# Minibinder variants against a TfoX N-terminal domain-containing protein

The binder covered a surface of strands and flanking loops on a TfoX N-terminal domain-containing protein from Rhodanobacteraceae. Methionines and aromatic side chains lay there alongside charged and polar ones. All structures and outcomes were computed rather than measured, so every effect on binding is a prediction.

Target sequence: MRSELEDAATHLGRPHDLRFKAMFGGLMAWFGEKPCAWLGSHGLALRLAEADQPALLAEPGAARFRHRPDEPPSRDYILVPPALRRDTARFAEWLERSGNVPAPQKKRPRPKARPRSE

Starting binder, 76 residues: GEEEERRNLAFIRRAIRAYREAGRRGELNAQERQNYREMLGFSEAELLEAVDFMRSAARRMFERLGLDFAAFAAAR

Modelled complex:
């Protein structure tokens, strides 16, 4: 899984844009300073904008990521089927889409609002 | 949105405190101690980026300890 993601980044000419950290029993990946994937016992979950999700979900074997069957599905992360991960050119197209998703926190300045009392 | 980010940051801070208190009581298993060390090694921005993975880890700890995670997660 990690090497498949690295091959995809290399296909994009961006092998040095991936960063990995161990996280809560799995491996979190960043691409271009934004989270892009989580690698764990369930497979490789790719972070995508809502508009891109239906096309990946239509791939055979794709599914919304769940940490466990009894937890809610991820809004952003979709399991990438092994056949797609092994097709480096196709997986690279999906990695590029993932890299275009904005960072989850720093979208725009907040409007000034009345603070809660303290 | 901004409200969701605020909720997630509050959750992160409360979860770190819950791990710390359980650790002080000797209640964490090996994986949970490792999770706590990881939480301390990440910035709040990094934890926000991974909040759903942190939430799942915290839920597993609460369930193992017999604590009410739904009430904890719903708290403000």
């Amino acid at each position: 899984m990690r090497s498949e993601l690295e091959d995809a980044a290399t296909h994009l000419g961006r092998p040095h844009d991936l960063r990995f950290k161990a996280m809560f029993g799995g491996l979190m990946a960043w691409f271009g300073e934004k989270p892009c994937a989580w690698l764990g016992s369930h497979g490789l979950a790719l972070r995508l904008a809502e508009a891109d999700q239906p096309a990946l979900l239509a791939e055979p074997g794709a599914a919304r990521f769940r940490h466990r069957p009894d937890e809610p599905p991820s809004r952003d992360y979709i399991l990438v089927p092994p056949a797609l991960r092994r097709d480096t050119a196709r997986f690279a197209e999906w990695l590029e889409r993932s890299g275009n998703v904005p960072a989850p926190q720093k979208k725009r300045p907040r409007p000034k609002a009345r603070p809660r009392s303290e | 949105g901004e409200e969701e980010e605020r909720r997630n940051l509050a959750f992160i801070r409360r979860a770190i405190r819950a791990y710390r208190e359980a650790g002080r009581r000797g209640e964490l298993n090996a994986q949970e101690r490792q999770n706590y060390r990881e939480m301390l090694g990440f910035s709040e921005a990094e934890l926000l980026e991974a909040v759903d993975f942190m939430r799942s880890a915290a839920r597993r700890m609460f369930e193992r300890l017999g604590l009410d995670f739904a009430a904890f997660a719903a708290a403000r």

At the start, binder helix 2 and the following loop lay against target K21, M23 and F24. Helix 3 ran across the strands to the target loop bearing H67 and R68, and E4 in helix 1 paired with target R75. Each step made one or two replacements in the incumbent, the best binder so far.

## Step 1: E38F and F42L

E38F with F42L made predicted binding weaker. In helix 2, E38 had hydrogen-bonded to the backbone of target F24, which phenylalanine could not do, although it touched target A22 and M23. In the loop, L42 kept target K21 and M23 and added W30. Either the missing bond or the missing ring at 42 may have mattered, and neither replacement was kept.

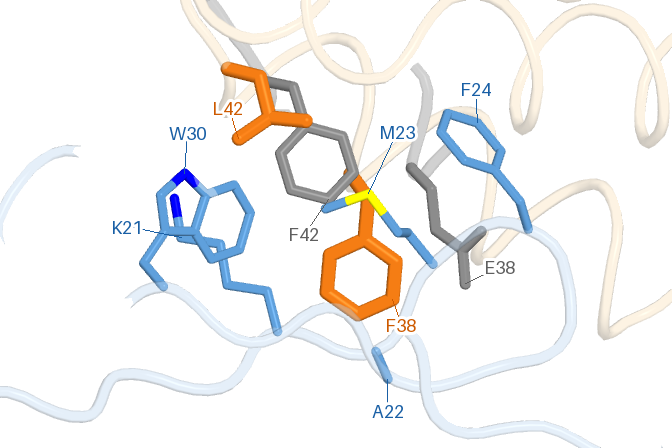
E38F and F42L near target K21, M23, F24 and W30, with old side chains gray, new ones orange and target residues blue. Only one of the repeated predictions is pictured each time, with dashes for its possible hydrogen bonds; the discussion ignores those that don't recur across predictions.

## Step 2: N35F and F42I

Given N35F and F42I, the variant was expected to fall far short of the incumbent in binding. N35 in helix 2 had rested on target F24, and F42 on target K21 and M23. The variant could not be placed reliably, leaving the cause unclear, and it was dropped.

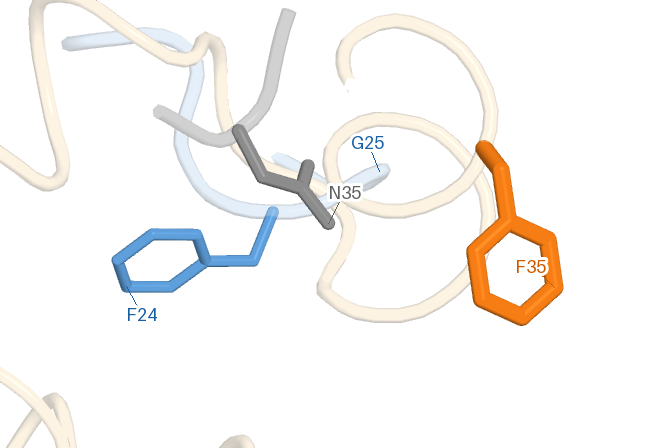
N35F near target F24 and G25, with the variant laid onto the incumbent's pose.

## Step 3: E5R and M54I

With E5R and M54I, predicted affinity was roughly maintained. Position 5 in helix 1 only grazed target Q105 with either side chain, and I54 in helix 3 preserved methionine's hydrophobic contact with target F24. The interface changed little, and the starting design remained the incumbent.

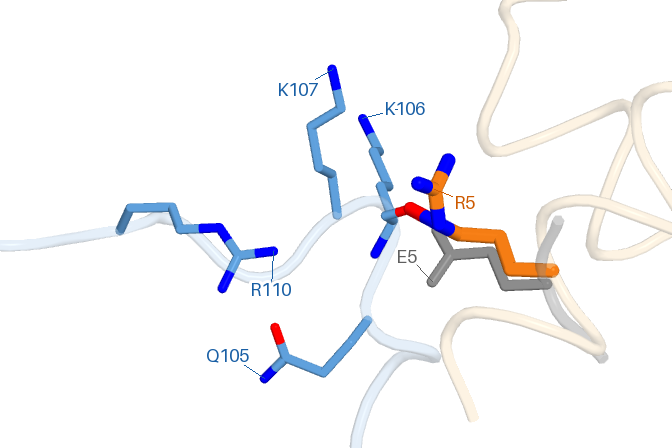
E5R near target Q105, K106, K107 and R110.

## Step 4: E5R and E49Q

E5R with E49Q made predicted binding stronger. R5 now lay against target Q105 and K107. In helix 3, Q49 retained glutamate's hydrogen bond to target W30 and its contacts with P35 and P104. Binder F42 and E46 also reached target W30, and binder E38 reached target A22.

A neutral amide may be easier to bury beside prolines than a carboxylate. Step 3 hinted that E5R was insufficient, but neither replacement was tested alone. Both were carried forward.

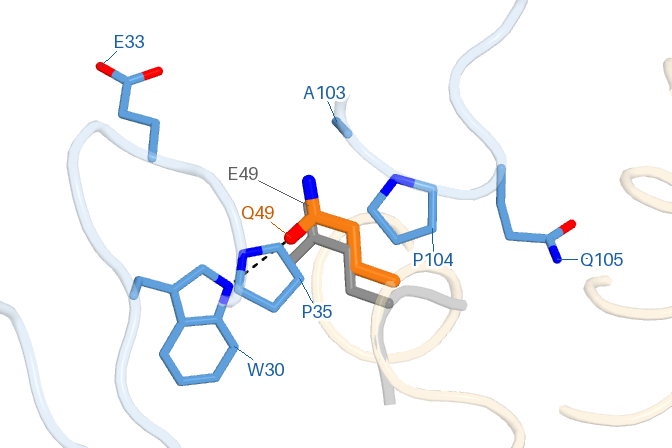
E49Q near target W30, E33, P35 and P104.

## Step 5: Q49M

Given Q49M, the variant was expected to bind far more weakly than the incumbent. No dependable complex emerged. Methionine is about as long as glutamine but lacks its amide, so losing the hydrogen bond to target W30 was a plausible cause. Q49 stayed.

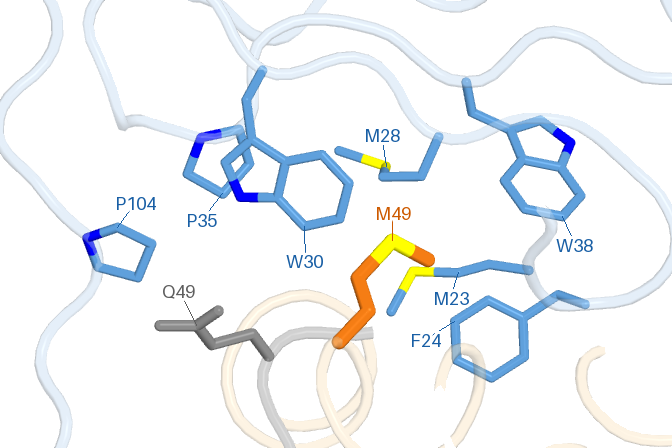
Q49M near target W30, P35 and P104.

## Step 6: N8E and N35E

After N8E and N35E, computed affinity worsened greatly. N8 in helix 1 had hydrogen-bonded to target Q105, whereas E8 found no lasting partner, and binder R5 lost target K107. E35 still touched target F24 but brought a charge beside its ring. Either change could have been costly, and both were discarded.

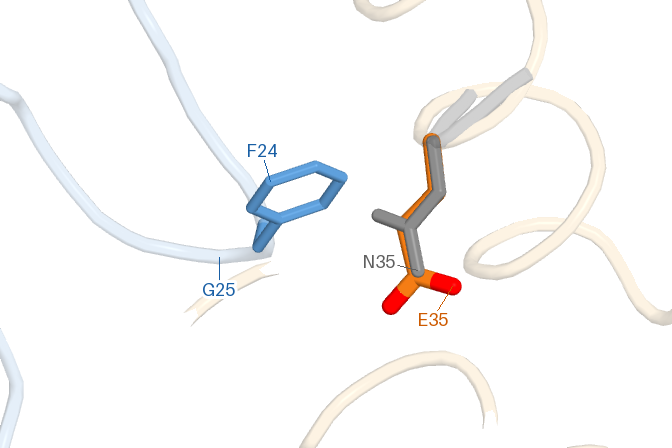
N35E near target F24 and G25.

## Step 7: N35K and R60Q

N35K with R60Q made modelled binding much weaker. K35 still met target F24, and Q60 in helix 3 still met target R68. Only the contact between binder E38 and target M23 disappeared, which hardly explained so large a drop. The incumbent stood.

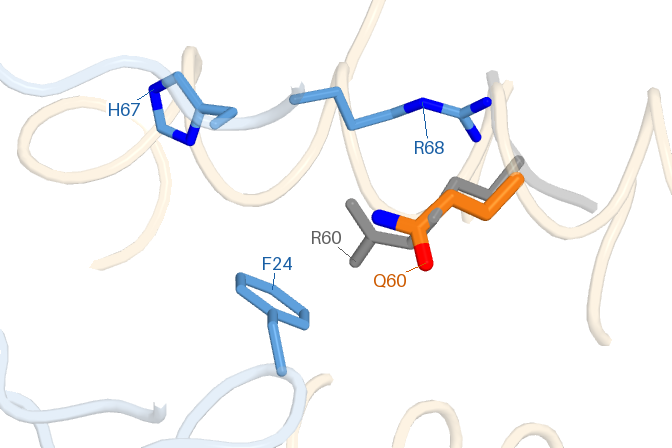
R60Q near target F24, H67 and R68.

## Step 8: F42Y and L48T

With F42Y and L48T, the variant was expected to trail the incumbent in binding by a wide margin. F42 had nestled against target K21, M23 and W30, and L48 in helix 3 against target Q105. Both replacements added a hydroxyl to a nonpolar position, a possible penalty, but the variant's placement was too uncertain to tell. Neither was kept.

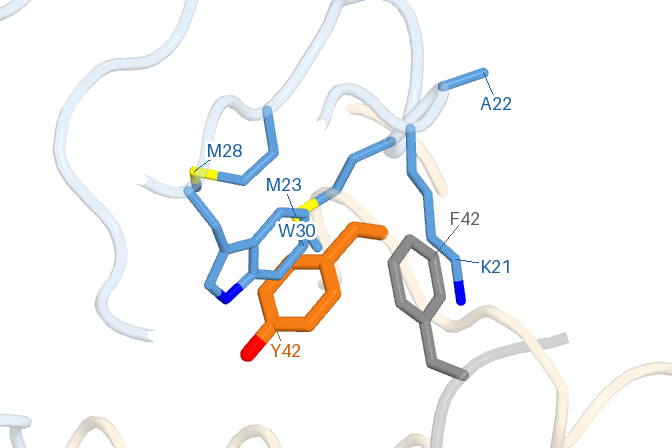
F42Y near target K21, M23 and W30, overlaid on the incumbent's pose.

## Step 9: N8T and F53I

Following N8T and F53I, predicted affinity fell sharply. N8 had bonded to target Q105, while F53 in helix 3 had filled a pocket of target F24, M28, W38, F65, H67 and Y77. The variant had no convincing bound arrangement and was dropped. Isoleucine probably fitted this aromatic pocket poorly, though N8T may have contributed.

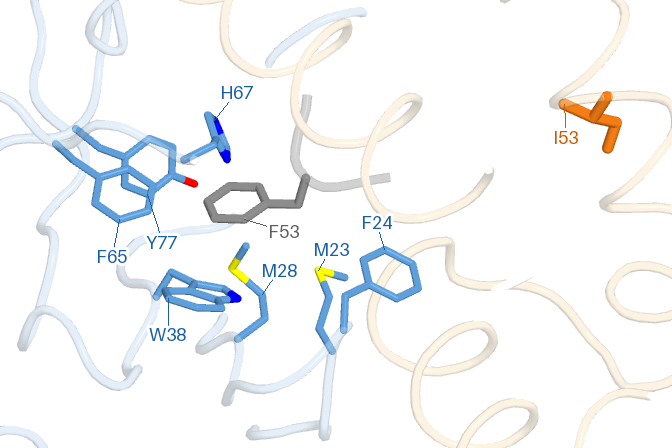
F53I among target F24, M28, W38, F65, H67 and Y77, overlaid on the incumbent's pose.

## Step 10: E38V and D52S

E38V with D52S made predicted binding far weaker. V38 kept target M23 but gave up A22 and the hydrogen bond to the F24 backbone. Binder position 52 went from brushing target H67 to hydrogen-bonding with Q105, while binder A50 and R60 lost their packing. As in step 1, removing the bond from E38 was a possible cause. The pair was discarded.

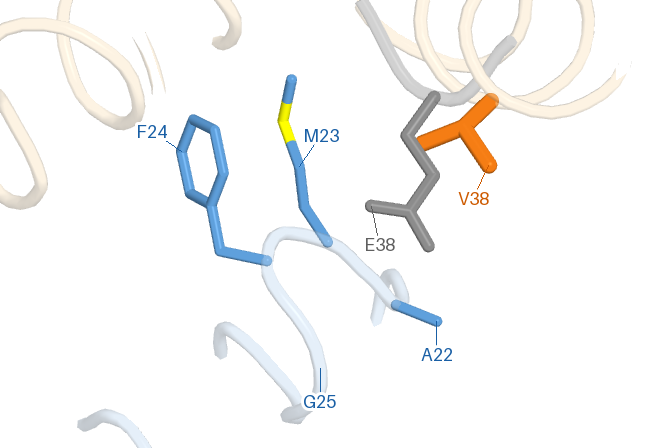
E38V near target A22, M23 and F24.

## Step 11: Q31H and E63V

Given Q31H and E63V, binding was expected to fall far below the incumbent's. Q31 in helix 2 had only skimmed target F24 and G25, while E63 in helix 3 had formed a salt bridge with target R68. Valine could not supply that charge, but without a trustworthy complex the cause stayed open. Neither replacement was retained.

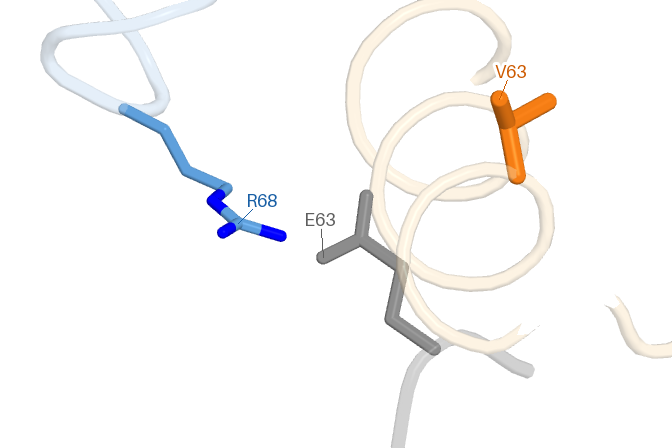
E63V near target R68, overlaid on the incumbent's pose.

## Step 12: E46Y

With E46Y, computed affinity stayed about level. In helix 3, E46 had formed salt bridges with target R19 and K21 and touched W30, and tyrosine kept only the W30 contact. The bridges may have been worth little, or the ring may have compensated for them. E46 stayed in the incumbent.

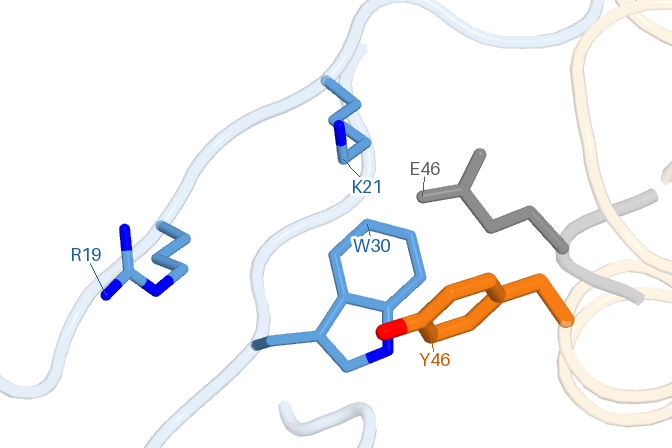
E46Y near target R19, K21 and W30.

## Step 13: R5H and F53L

R5H with F53L made modelled binding much weaker. H5 lost arginine's packing and merely grazed target Q105 and K106. L53 reached only W38 and H67 of the target pocket, and the binder shifted. This suggested that leucine underfilled the pocket, although its effect was not separated from that of R5H. Both were dropped.

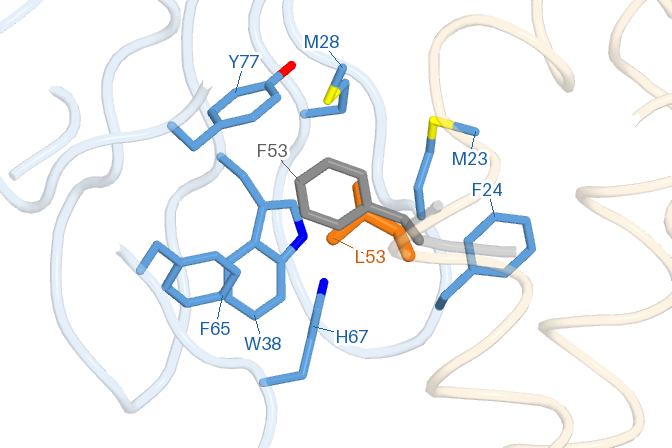
F53L among target F24, M28, W38, F65, H67 and Y77.

## Step 14: F42W

Given F42W, the variant was expected to fall short of the incumbent in binding. Tryptophan touched the same target residues, K21, M23 and W30, so the contacts alone offered no explanation. The larger ring may have fitted less comfortably. F42 was retained.

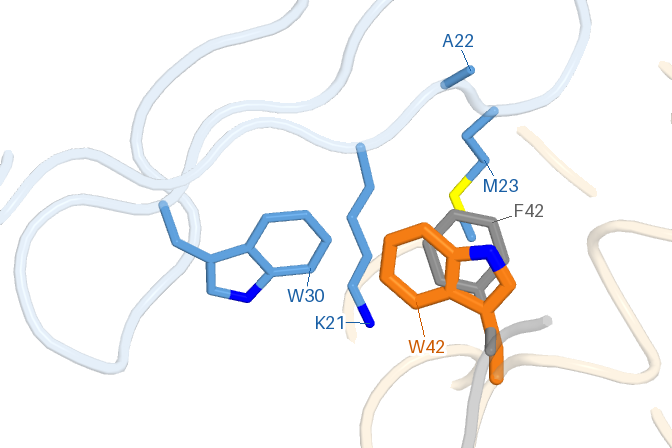
F42W near target K21, A22, M23 and W30.

## Step 15: Q49K

After Q49K, predicted affinity worsened greatly. Lysine kept target P35 and P104 and added a contact with target R47 and a backbone hydrogen bond involving target Y77, but it lost the bond to W30. Binder E46 also lost its salt bridges, and binder R5 lost target K107. As with methionine, the missing W30 bond was a likely factor, perhaps compounded by positive charge near target R47. Q49 stayed.

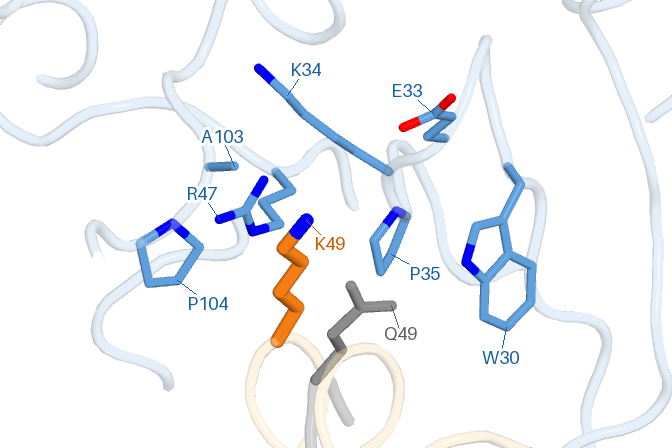
Q49K near target W30, P35, R47 and P104.

## Step 16: Q31N and S56Y

Q31N with S56Y made predicted binding weaker. N31 lost glutamine's faint contact with target F24 and G25. In helix 3, Y56 kept target H67 and reached R68 but gave up serine's hydrogen bond to target E71. The added bulk may not have repaid that loss, and the pair was set aside.

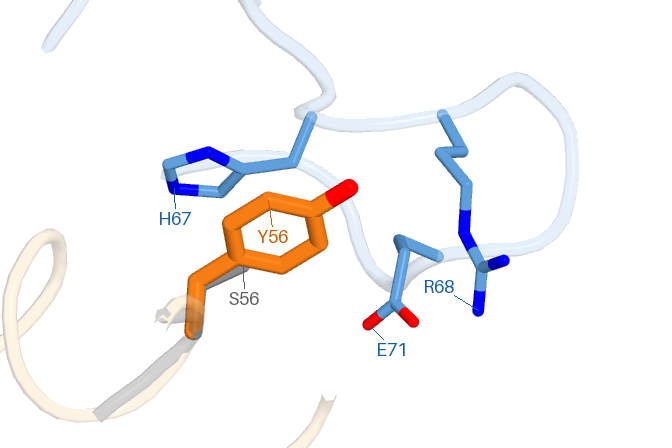
S56Y near target H67, R68 and E71.

## Step 17: A50V

Given A50V, the variant was expected to surpass the incumbent in binding. Alanine in helix 3 had touched only target M23, whereas valine reached M23, M28 and W30. Its two extra methyl groups probably filled spare hydrophobic space over the strands. Binder L48 also gained a backbone hydrogen bond with target Q105, while binder E46 left target W30. A50V was carried forward.

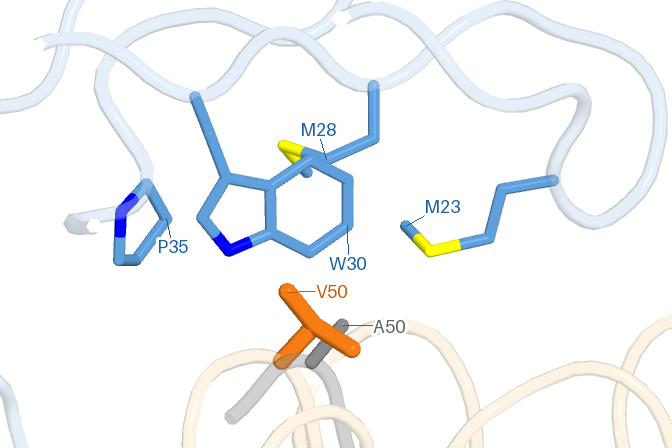
A50V near target M23, M28, W30 and P35.

## Step 18: F53M and S56M

With F53M and S56M, computed affinity dropped steeply. The pair removed both the ring in the target's aromatic pocket and the hydroxyl bonded to target E71. Flexible methionines presumably replaced these poorly, but no reliable pose was available to separate the effects. The incumbent stood.

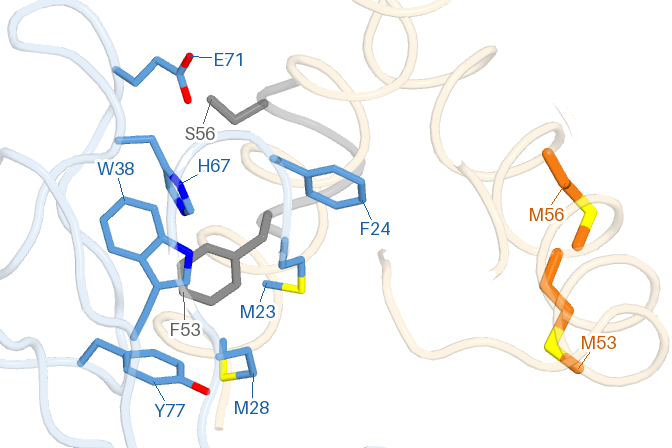
F53M and S56M near target W38, H67, E71 and Y77, overlaid on the incumbent's pose.

## Step 19: Q49Y

Q49Y made predicted binding far weaker. The variant could not be positioned with confidence. A bulky, rigid tyrosine probably could not reproduce glutamine's hydrogen bond to target W30 while fitting beside P35 and P104. Q49 was retained.

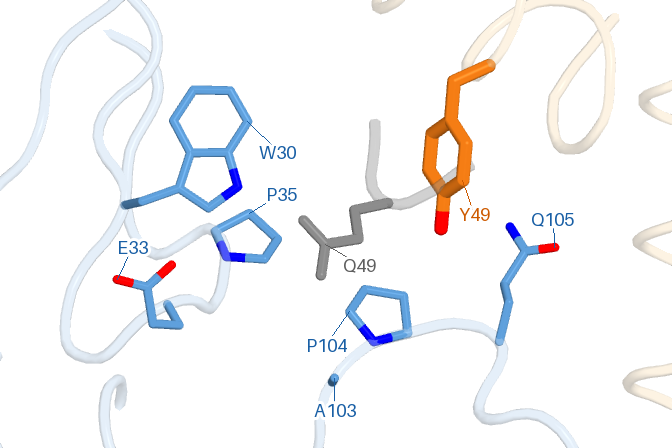
Q49Y near target W30, P35 and P104, overlaid on the incumbent's pose.

## Final design: E5R, E49Q and A50V

The best design overall came from step 17 and carried E5R, E49Q and A50V. It was predicted to bind far better than the start, with a confidently modelled interface.

Final sequence: GEEERRRNLAFIRRAIRAYREAGRRGELNAQERQNYREMLGFSEAELLQVVDFMRSAARRMFERLGLDFAAFAAAR

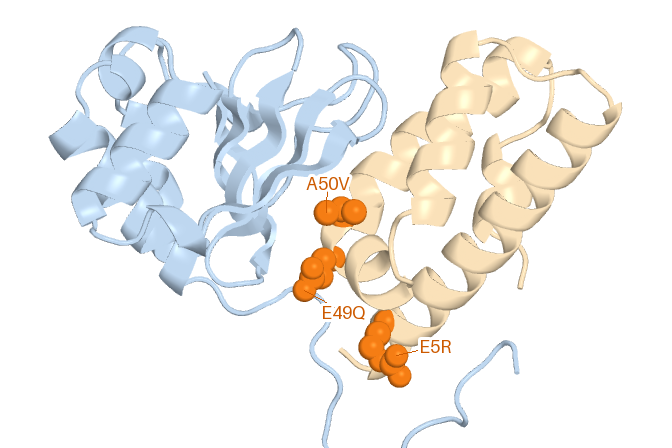
The final complex, with the target pale blue, the binder pale orange and the side chains from E5R, E49Q and A50V as orange spheres.

## What the predictions favored

The predictions favored a closely fitted hydrophobic center on the binder: F53 in the target's aromatic pocket, V50 against target M23, M28 and W30, and F42 against target K21, M23 and W30. Valine outperformed alanine at 50, and phenylalanine outperformed tryptophan at 42. Every variant lacking F53 fared far worse, although each carried a second replacement.

At binder position 49, they favored a neutral hydrogen-bonding partner for target W30. Methionine, lysine and tyrosine each incurred a large predicted loss relative to glutamine.

Around this center, the evidence came mostly from paired replacements. It supported keeping binder E38 for the target F24 backbone, N35 beside that residue's ring, S56 for target E71, and R5 and N8 along the target Q105 loop. Binder E46 tolerated tyrosine despite losing its salt bridges. The predictions argued against removing the ring at 53, altering the ring at 42, placing a charge at 35, or trading the hydrogen bonds at 38, 49 and 56 for hydrophobic contact.